Client: The target is an ATP synthase F1 complex delta/epsilon subunit N-terminal domain-containing protein from the Parcubacteria group.

Target sequence: MKLYIYSLEKTLFEGDGDVISLPTTEGEISVLNNHIPLVTPLGKGKIKIRAGSGFDEEKREFEVVKGFVQINPHEAILIV

Starting minibinder: QEEEAGLGKEAREWVEIFLEIFKELIEKAEEKEDDEKADKKEVIRKATVQEIATKLETVNGSKQWEVLTAAQKVLIAFLKKR

Predicted structure:
Amino acid sequence: MKLYIYSLEKTLFEGDGDVISLPTTEGEISVLNNHIPLVTPLGKGKIKIRAGSGFDEEKREFEVVKGFVQINPHEAILIV
Amino acid sequence: QEEEAGLGKEAREWVEIFLEIFKELIEKAEEKEDDEKADKKEVIRKATVQEIATKLETVNGSKQWEVLTAAQKVLIAFLKKR
């Protein structure tokens, strides 16, 4: 799935990921490909991106205090 | 009135943030008023930005998230272009 993380000042991430974990205001959720459309605010926490599996798994983390995410079946777009 | 849920308060904060951002976008577009240029597509973007700003100003209740979704799409297109 395509992942896009923007701030008002710069692009924080553009790339592919298998799972993105989001600190929503209702709790932490993990999103995979083919998720139904979802729009939700983000609370304080970490955005976590995982690509691959096992020993070759790549991970990226981004701190967030407040943000907004749009989930579509093949992409996730975050503004932080 | 708007006291049902904490989600309502959260959406209102984002509506206000997006509204301020969209007002700035409109002001910048107005500074370049000769936006009949095809490359700009500025007429279309300006009309879309103004429509979203109006919706942000008037939206209440459950529709706040629908308007925020539309506003996010427009803002993302702007951020990618910059």
């Amino acid at each position: 799935m395509k992942l896009y993380i923007y701030s008002l000042e710069k692009t924080l991430f553009e790339g592919d990921g298998d799972v993105i974990s989001l600190p929503t205001t209702e709790g932490e959720i993990s999103v995979l490909n083919n998720h139904i459309p979802l729009v939700t605010p983000l609370g304080k926490g970490k955005i976590k991106i995982r690509a691959g599996s096992g020993f070759d798994e790549e991970k990226r983390e981004f701190e967030v205090v407040k943000g907004f995410v749009q989930i579509n079946p093949h992409e996730a777009i975050l503004i932080v | 009135q708007e006291e049902e849920a904490g989600l309502g308060k959260e959406a209102r904060e984002w509506v206000e943030i997006f509204l301020e951002i969209f007002k700035e976008l409109i002001e910048k577009a107005e500074e370049k008023e000769d936006d009949e240029k095809a490359d700009k597509k500025e007429v279309i973007r300006k009309a879309t930005v103004q429509e979203i700003a109006t919706k942000l100003e008037t939206v209440n209740g459950s529709k706040q998230w629908e308007v925020l979704t539309a506003a996010q799409k427009v803002l993302i297109a702007f951020l990618k272009k910059r």

Consultant: The structures and outcomes here are all computed, so any effect on binding is a plausible estimate rather than a measurement.

Client: What happens with glutamine in place of the binder's Glu13, isoleucine in place of Gln72 and alanine in place of Arg82?

Consultant: That design scores below the start. Neither has a reliable placement on the target, so contacts cannot explain the difference.

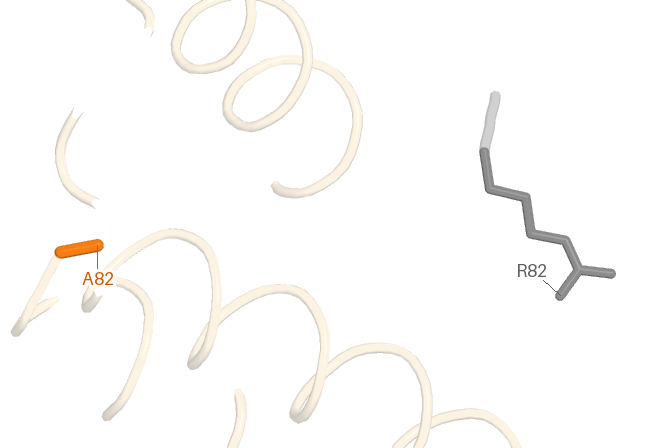
Alanine in place of Arg82, superposed, with no target residue in range; close-ups show old side chains gray, new ones orange and target residues blue. Each close-up shows one of several predicted models, with close polar atoms joined by dashes; the text follows the consensus of the predictions, so the two can differ.

Client: And lysine in place of Glu10, aspartate in place of Glu13 and glutamine in place of Trp14?

Consultant: The ranking is essentially unchanged. Binding geometry remains uncertain, and the start stays the incumbent.

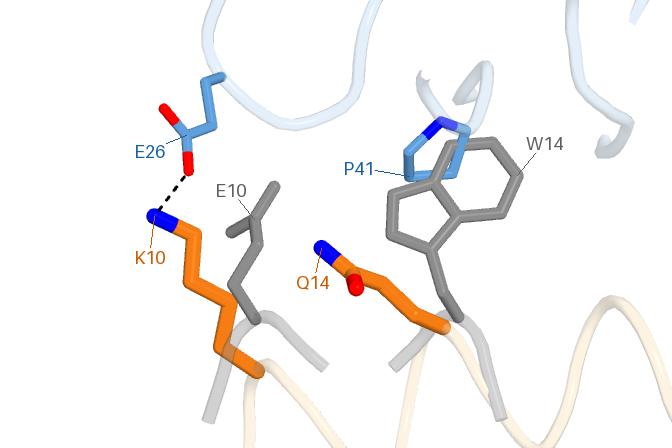
Glutamine in place of Trp14 and lysine in place of Glu10, superposed, with target Glu26 and Pro41.

Client: Aspartate in place of Leu79?

Consultant: It ranks worse. Aspartate is charged and suits helices poorly, which may hurt helix 3, but there are no dependable contacts to compare.

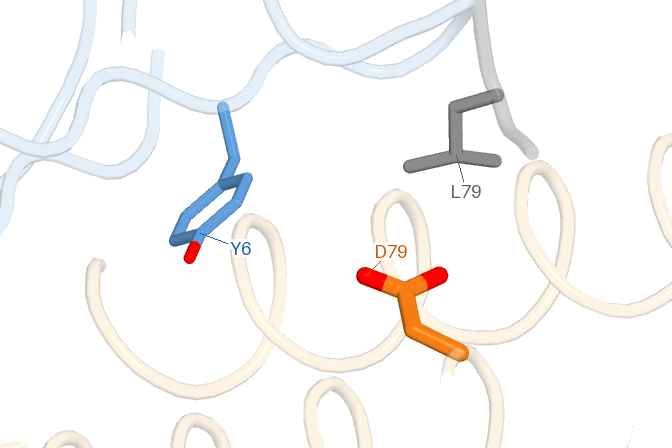
Aspartate in place of Leu79, superposed, with target Tyr6.

Client: Tyrosine in place of Trp65?

Consultant: This smaller aromatic in helix 3 is computed to be unfavorable. With placement still unresolved, the cause is unclear.

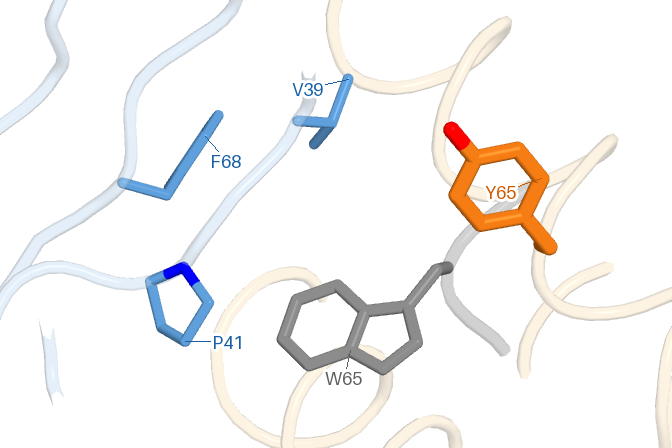
Tyrosine in place of Trp65, with target Val39, Pro41 and Phe68.

Client: Phenylalanine in place of Ile21?

Consultant: It scores above the start and becomes the incumbent. The binder now has a credible pose, with this helix 1 ring against the target's Leu8, Gly67, Ile79 and Val80. A broad nonpolar side chain probably suits that patch, where glycine leaves room.

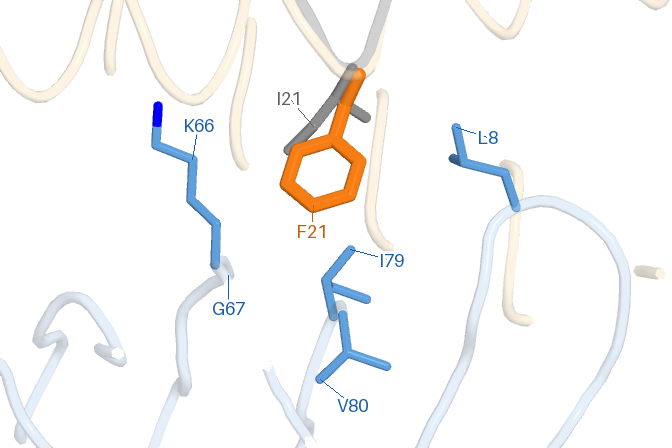
Phenylalanine in place of Ile21, superposed, with target Leu8, Lys66, Gly67, Ile79 and Val80.

Client: What about proline in place of Glu20, tyrosine in place of Phe21 and isoleucine in place of Leu75?

Consultant: The combination is inferior by the score. Proline, a helix breaker, gives up Glu20's salt bridge to target Lys66. Tyrosine keeps target Leu8 and Ile79 and hydrogen-bonds to the Val80 backbone, but loses Gly67, which binder Ile17 picks up. Isoleucine holds target Ile79 but releases Phe68. Binder Lys28 and Gln72 also lose polar links to target Glu9 and Gln70, respectively. No single substitution can be blamed.

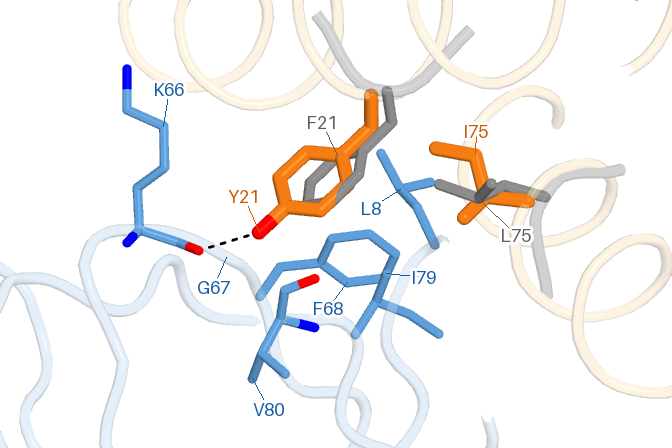
Tyrosine in place of Phe21 and isoleucine in place of Leu75, with target Leu8, Lys66, Gly67, Phe68, Ile79 and Val80.

Client: Lysine in place of Leu25?

Consultant: It is predicted to weaken binding greatly. In the incumbent, this helix 1 leucine rests against target Leu8; with lysine, the pose becomes uncertain. Presumably a close nonpolar fit is lost.

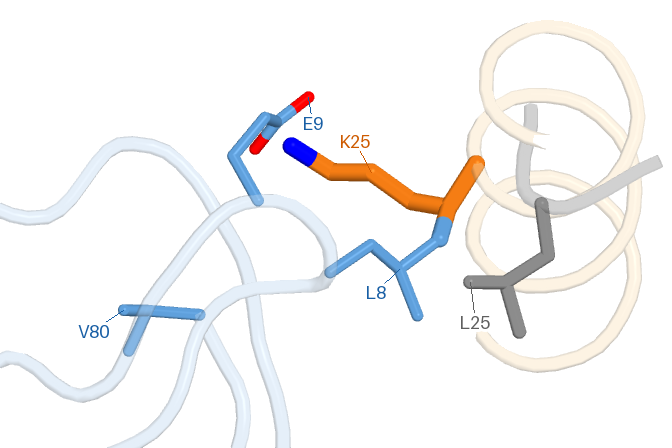
Lysine in place of Leu25, with target Leu8, Glu9 and Val80.

Client: Serine in place of Leu25?

Consultant: That scores far below the incumbent, again without a reliable pose. Small, polar serine seems unable to reproduce leucine's fit against target Leu8.

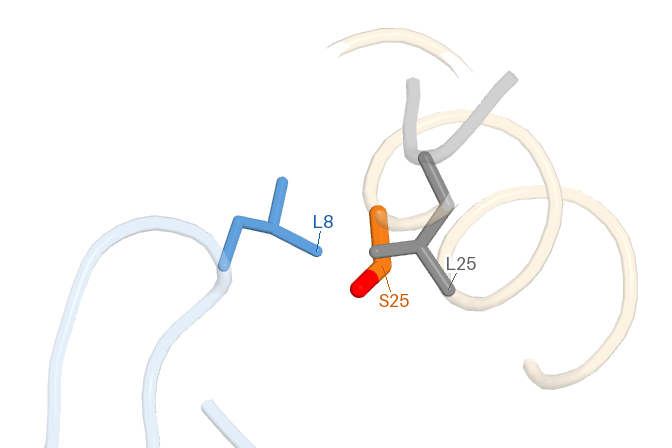
Serine in place of Leu25, with target Leu8.

Client: Tyrosine in place of Glu20, histidine in place of Lys28 and tyrosine in place of Ile76?

Consultant: Together they rank far worse, and no clear pose survives. They replace the salt-bridge partners of target Lys66 and Glu9, and enlarge a side chain lying on target Ile77 and Ile79. Lost charge pairing or crowding could be responsible.

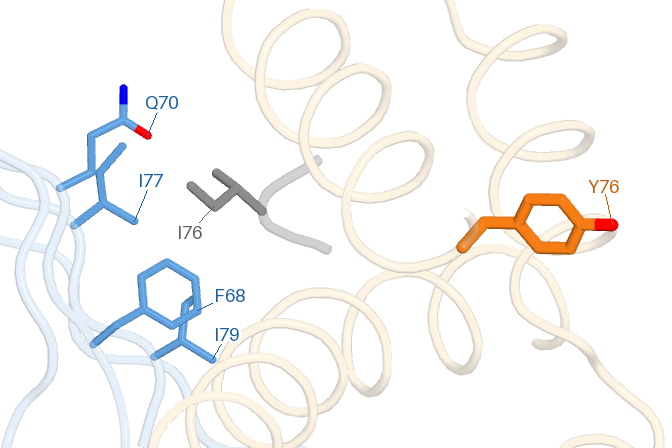
Tyrosine in place of Ile76, overlaid on the incumbent's pose, with target Phe68, Gln70, Ile77 and Ile79.

Client: Isoleucine in place of Lys80?

Consultant: This is computed to be strongly unfavorable. The helix 3 lysine lies against target Tyr6, while isoleucine leaves the binder's placement in doubt. The site may need a long, positively charged side chain.

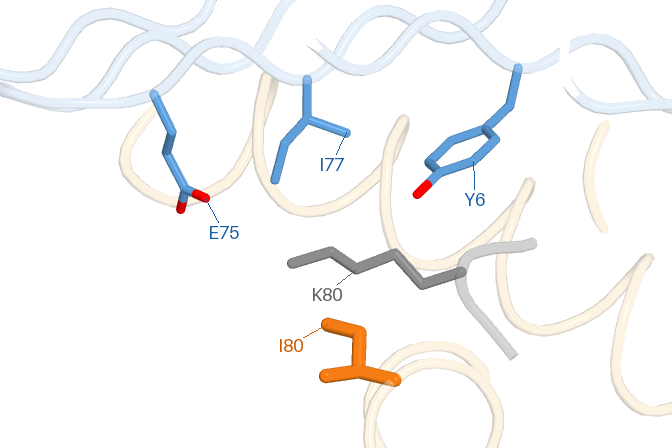
Isoleucine in place of Lys80, overlaid on the incumbent's pose, with target Tyr6, Glu75 and Ile77.

Client: Isoleucine in place of Leu19?

Consultant: It ranks worse, and the pose becomes unreliable. Leu19 has no persistent target contact, so the effect may be indirect, perhaps from isoleucine's branching disturbing helix 1.

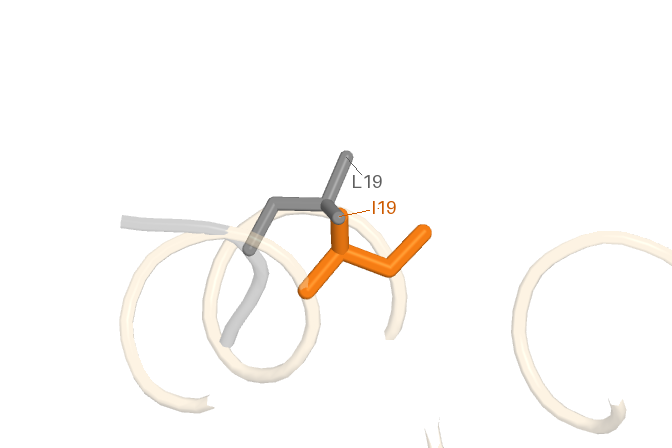
Isoleucine in place of Leu19, with no target residue in range.

Client: Phenylalanine in place of Leu25?

Consultant: By the score it is far inferior, with no trustworthy pose. Being nonpolar is apparently insufficient beside target Leu8; leucine's size and shape seem to matter too.

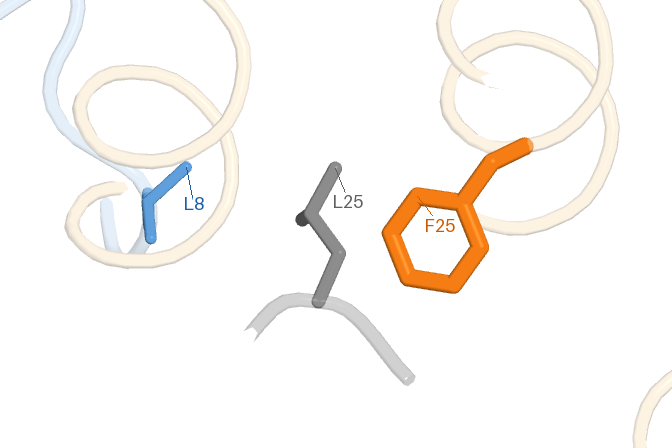
Phenylalanine in place of Leu25, overlaid on the incumbent's pose, with target Leu8.

Client: How about leucine in place of Phe18, lysine in place of Glu20 and isoleucine in place of Lys80?

Consultant: The design scores far below the incumbent and lacks a settled pose. Phe18 had touched target Phe68, and Glu20's charge is reversed beside target Lys66. But the isoleucine substitution causes a large drop alone, so we learn little about the other two.

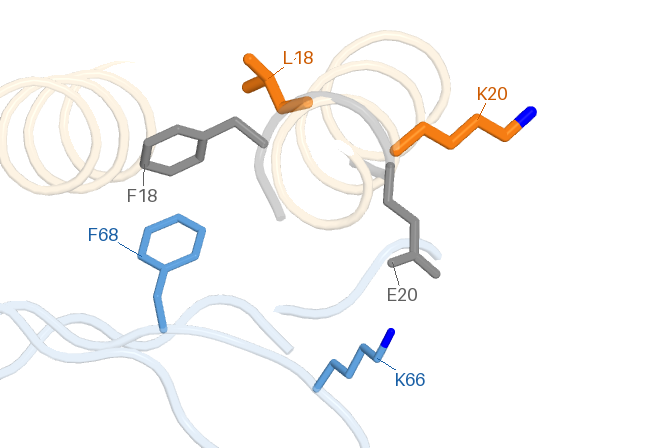
Lysine in place of Glu20 and leucine in place of Phe18, with target Lys66 and Phe68.

Client: Glycine in place of Leu25?

Consultant: Predicted binding weakens sharply, and placement is uncertain. Glycine offers target Leu8 no side chain and may loosen the helix. All four replacements point to a specific fit for leucine.

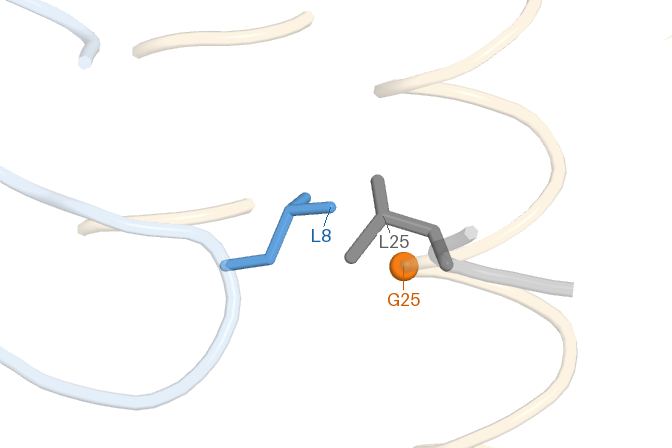
Glycine in place of Leu25, with target Leu8.

Client: Isoleucine in place of Lys28, lysine in place of Ile44 and alanine in place of Lys80?

Consultant: That ranks far worse, without a dependable pose. It removes the lysines meeting target Glu9 and Tyr6, while Ile44, in helix 2, has no lasting target contact. Their individual effects cannot be separated.

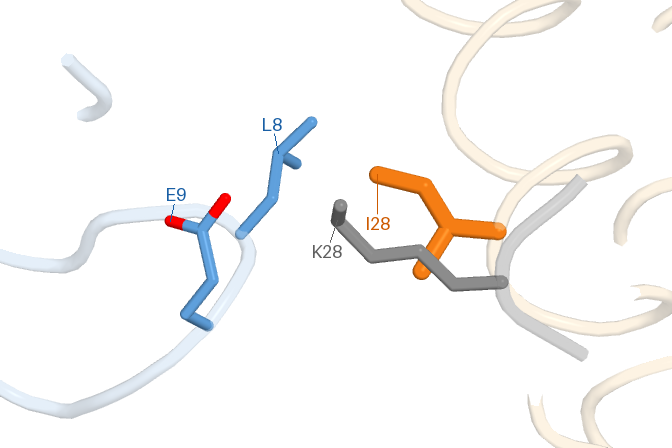
Isoleucine in place of Lys28, overlaid on the incumbent's pose, with target Leu8 and Glu9.

Client: Tyrosine in place of Ala29?

Consultant: It scores far above the incumbent and takes over. Neither residue touches the target consistently, so contacts do not explain the gain. The ring might steady helix 1 within the binder, but that is conjecture.

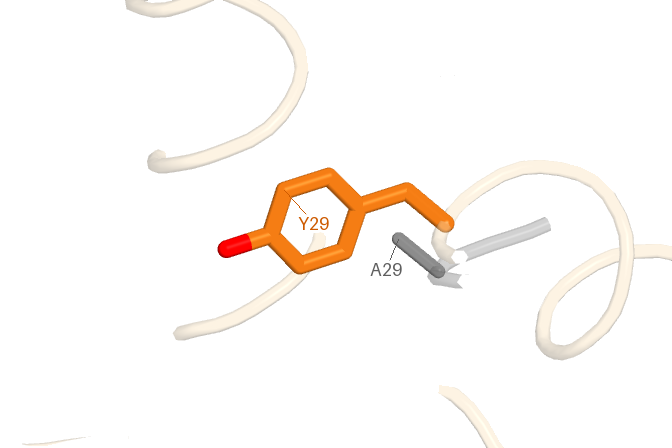
Tyrosine in place of Ala29, with no target residue in range.

Client: Leucine in place of Phe18, glutamate in place of Ser62 and arginine in place of Lys80?

Consultant: This design is superior by the score and becomes the incumbent. Leucine retains the contact with target Phe68, and loop position 62 makes no steady contact either way. Arginine still lies against target Tyr6, now hydrogen-bonding to it, touching Ile77 and forming a salt bridge with Glu75. Meanwhile, binder Gln72 loses its contact with target Val39 and its hydrogen bond to Gln70. Arginine's reach and branched, charged tip plausibly help, but no variant isolates it.

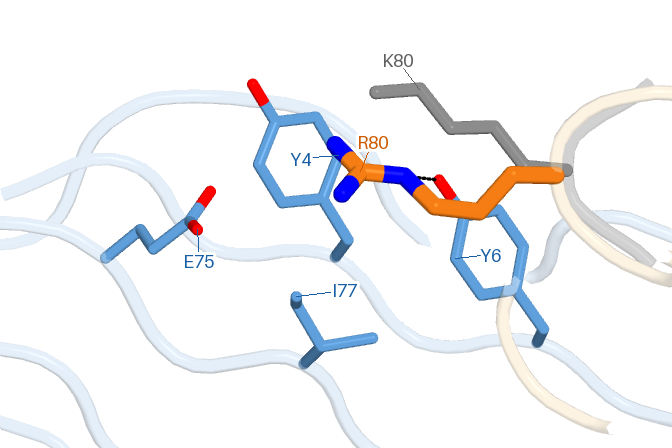
Arginine in place of Lys80, with target Tyr4, Tyr6, Glu75 and Ile77.

Client: Which design is best overall?

Consultant: That last one, which carries Leu18, Phe21, Tyr29, Glu62 and Arg80. It ranks far better than the start, and its interface is confidently predicted.

Final sequence: QEEEAGLGKEAREWVEILLEFFKELIEKYEEKEDDEKADKKEVIRKATVQEIATKLETVNGEKQWEVLTAAQKVLIAFLRKR

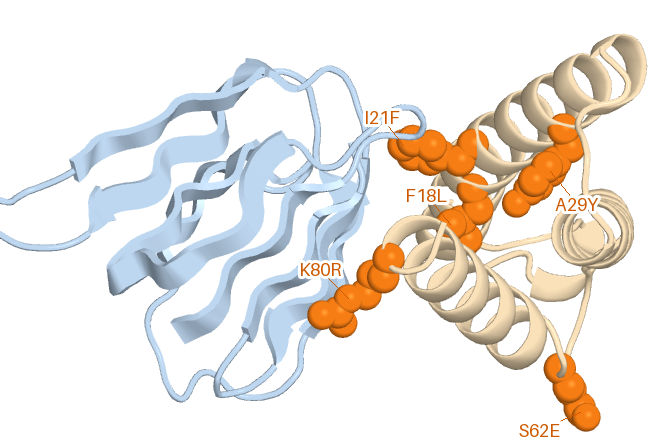
The final complex, with the target pale blue, the binder pale orange and side chains differing from the start as orange spheres.

Client: What does this target want from a binder?

Consultant: The predictions favor nonpolar side chains from helices 1 and 3 across the target's strands and neighboring loops. Binder Phe21 covers target Leu8, Gly67, Ile79 and Val80. Binder Trp14 and Ile17 meet target Pro41, while binder Trp14, Leu18, Leu75 and Ile76 gather around target Phe68. Binder Leu79 reaches target Tyr6, Leu8 and Ile79.

Around that core, they favor matched polar groups: an acid at binder position 20 for target Lys66, a base at 28 for Glu9, and a long basic side chain at 80 for Tyr6 and Glu75. Binder Glu13 hydrogen-bonds to target Thr25, and binder Arg82 to the backbone of target Ser7, Leu8 and Lys10. Many of these preferences rest on modelled contacts or grouped substitutions.

The predictions also favor keeping the binder's Leu19, Leu25 and Tyr29, though none is listed among the final target contacts. They argue most clearly against replacing Leu25 or putting isoleucine at 80, and more tentatively against removing the flanking salt bridges.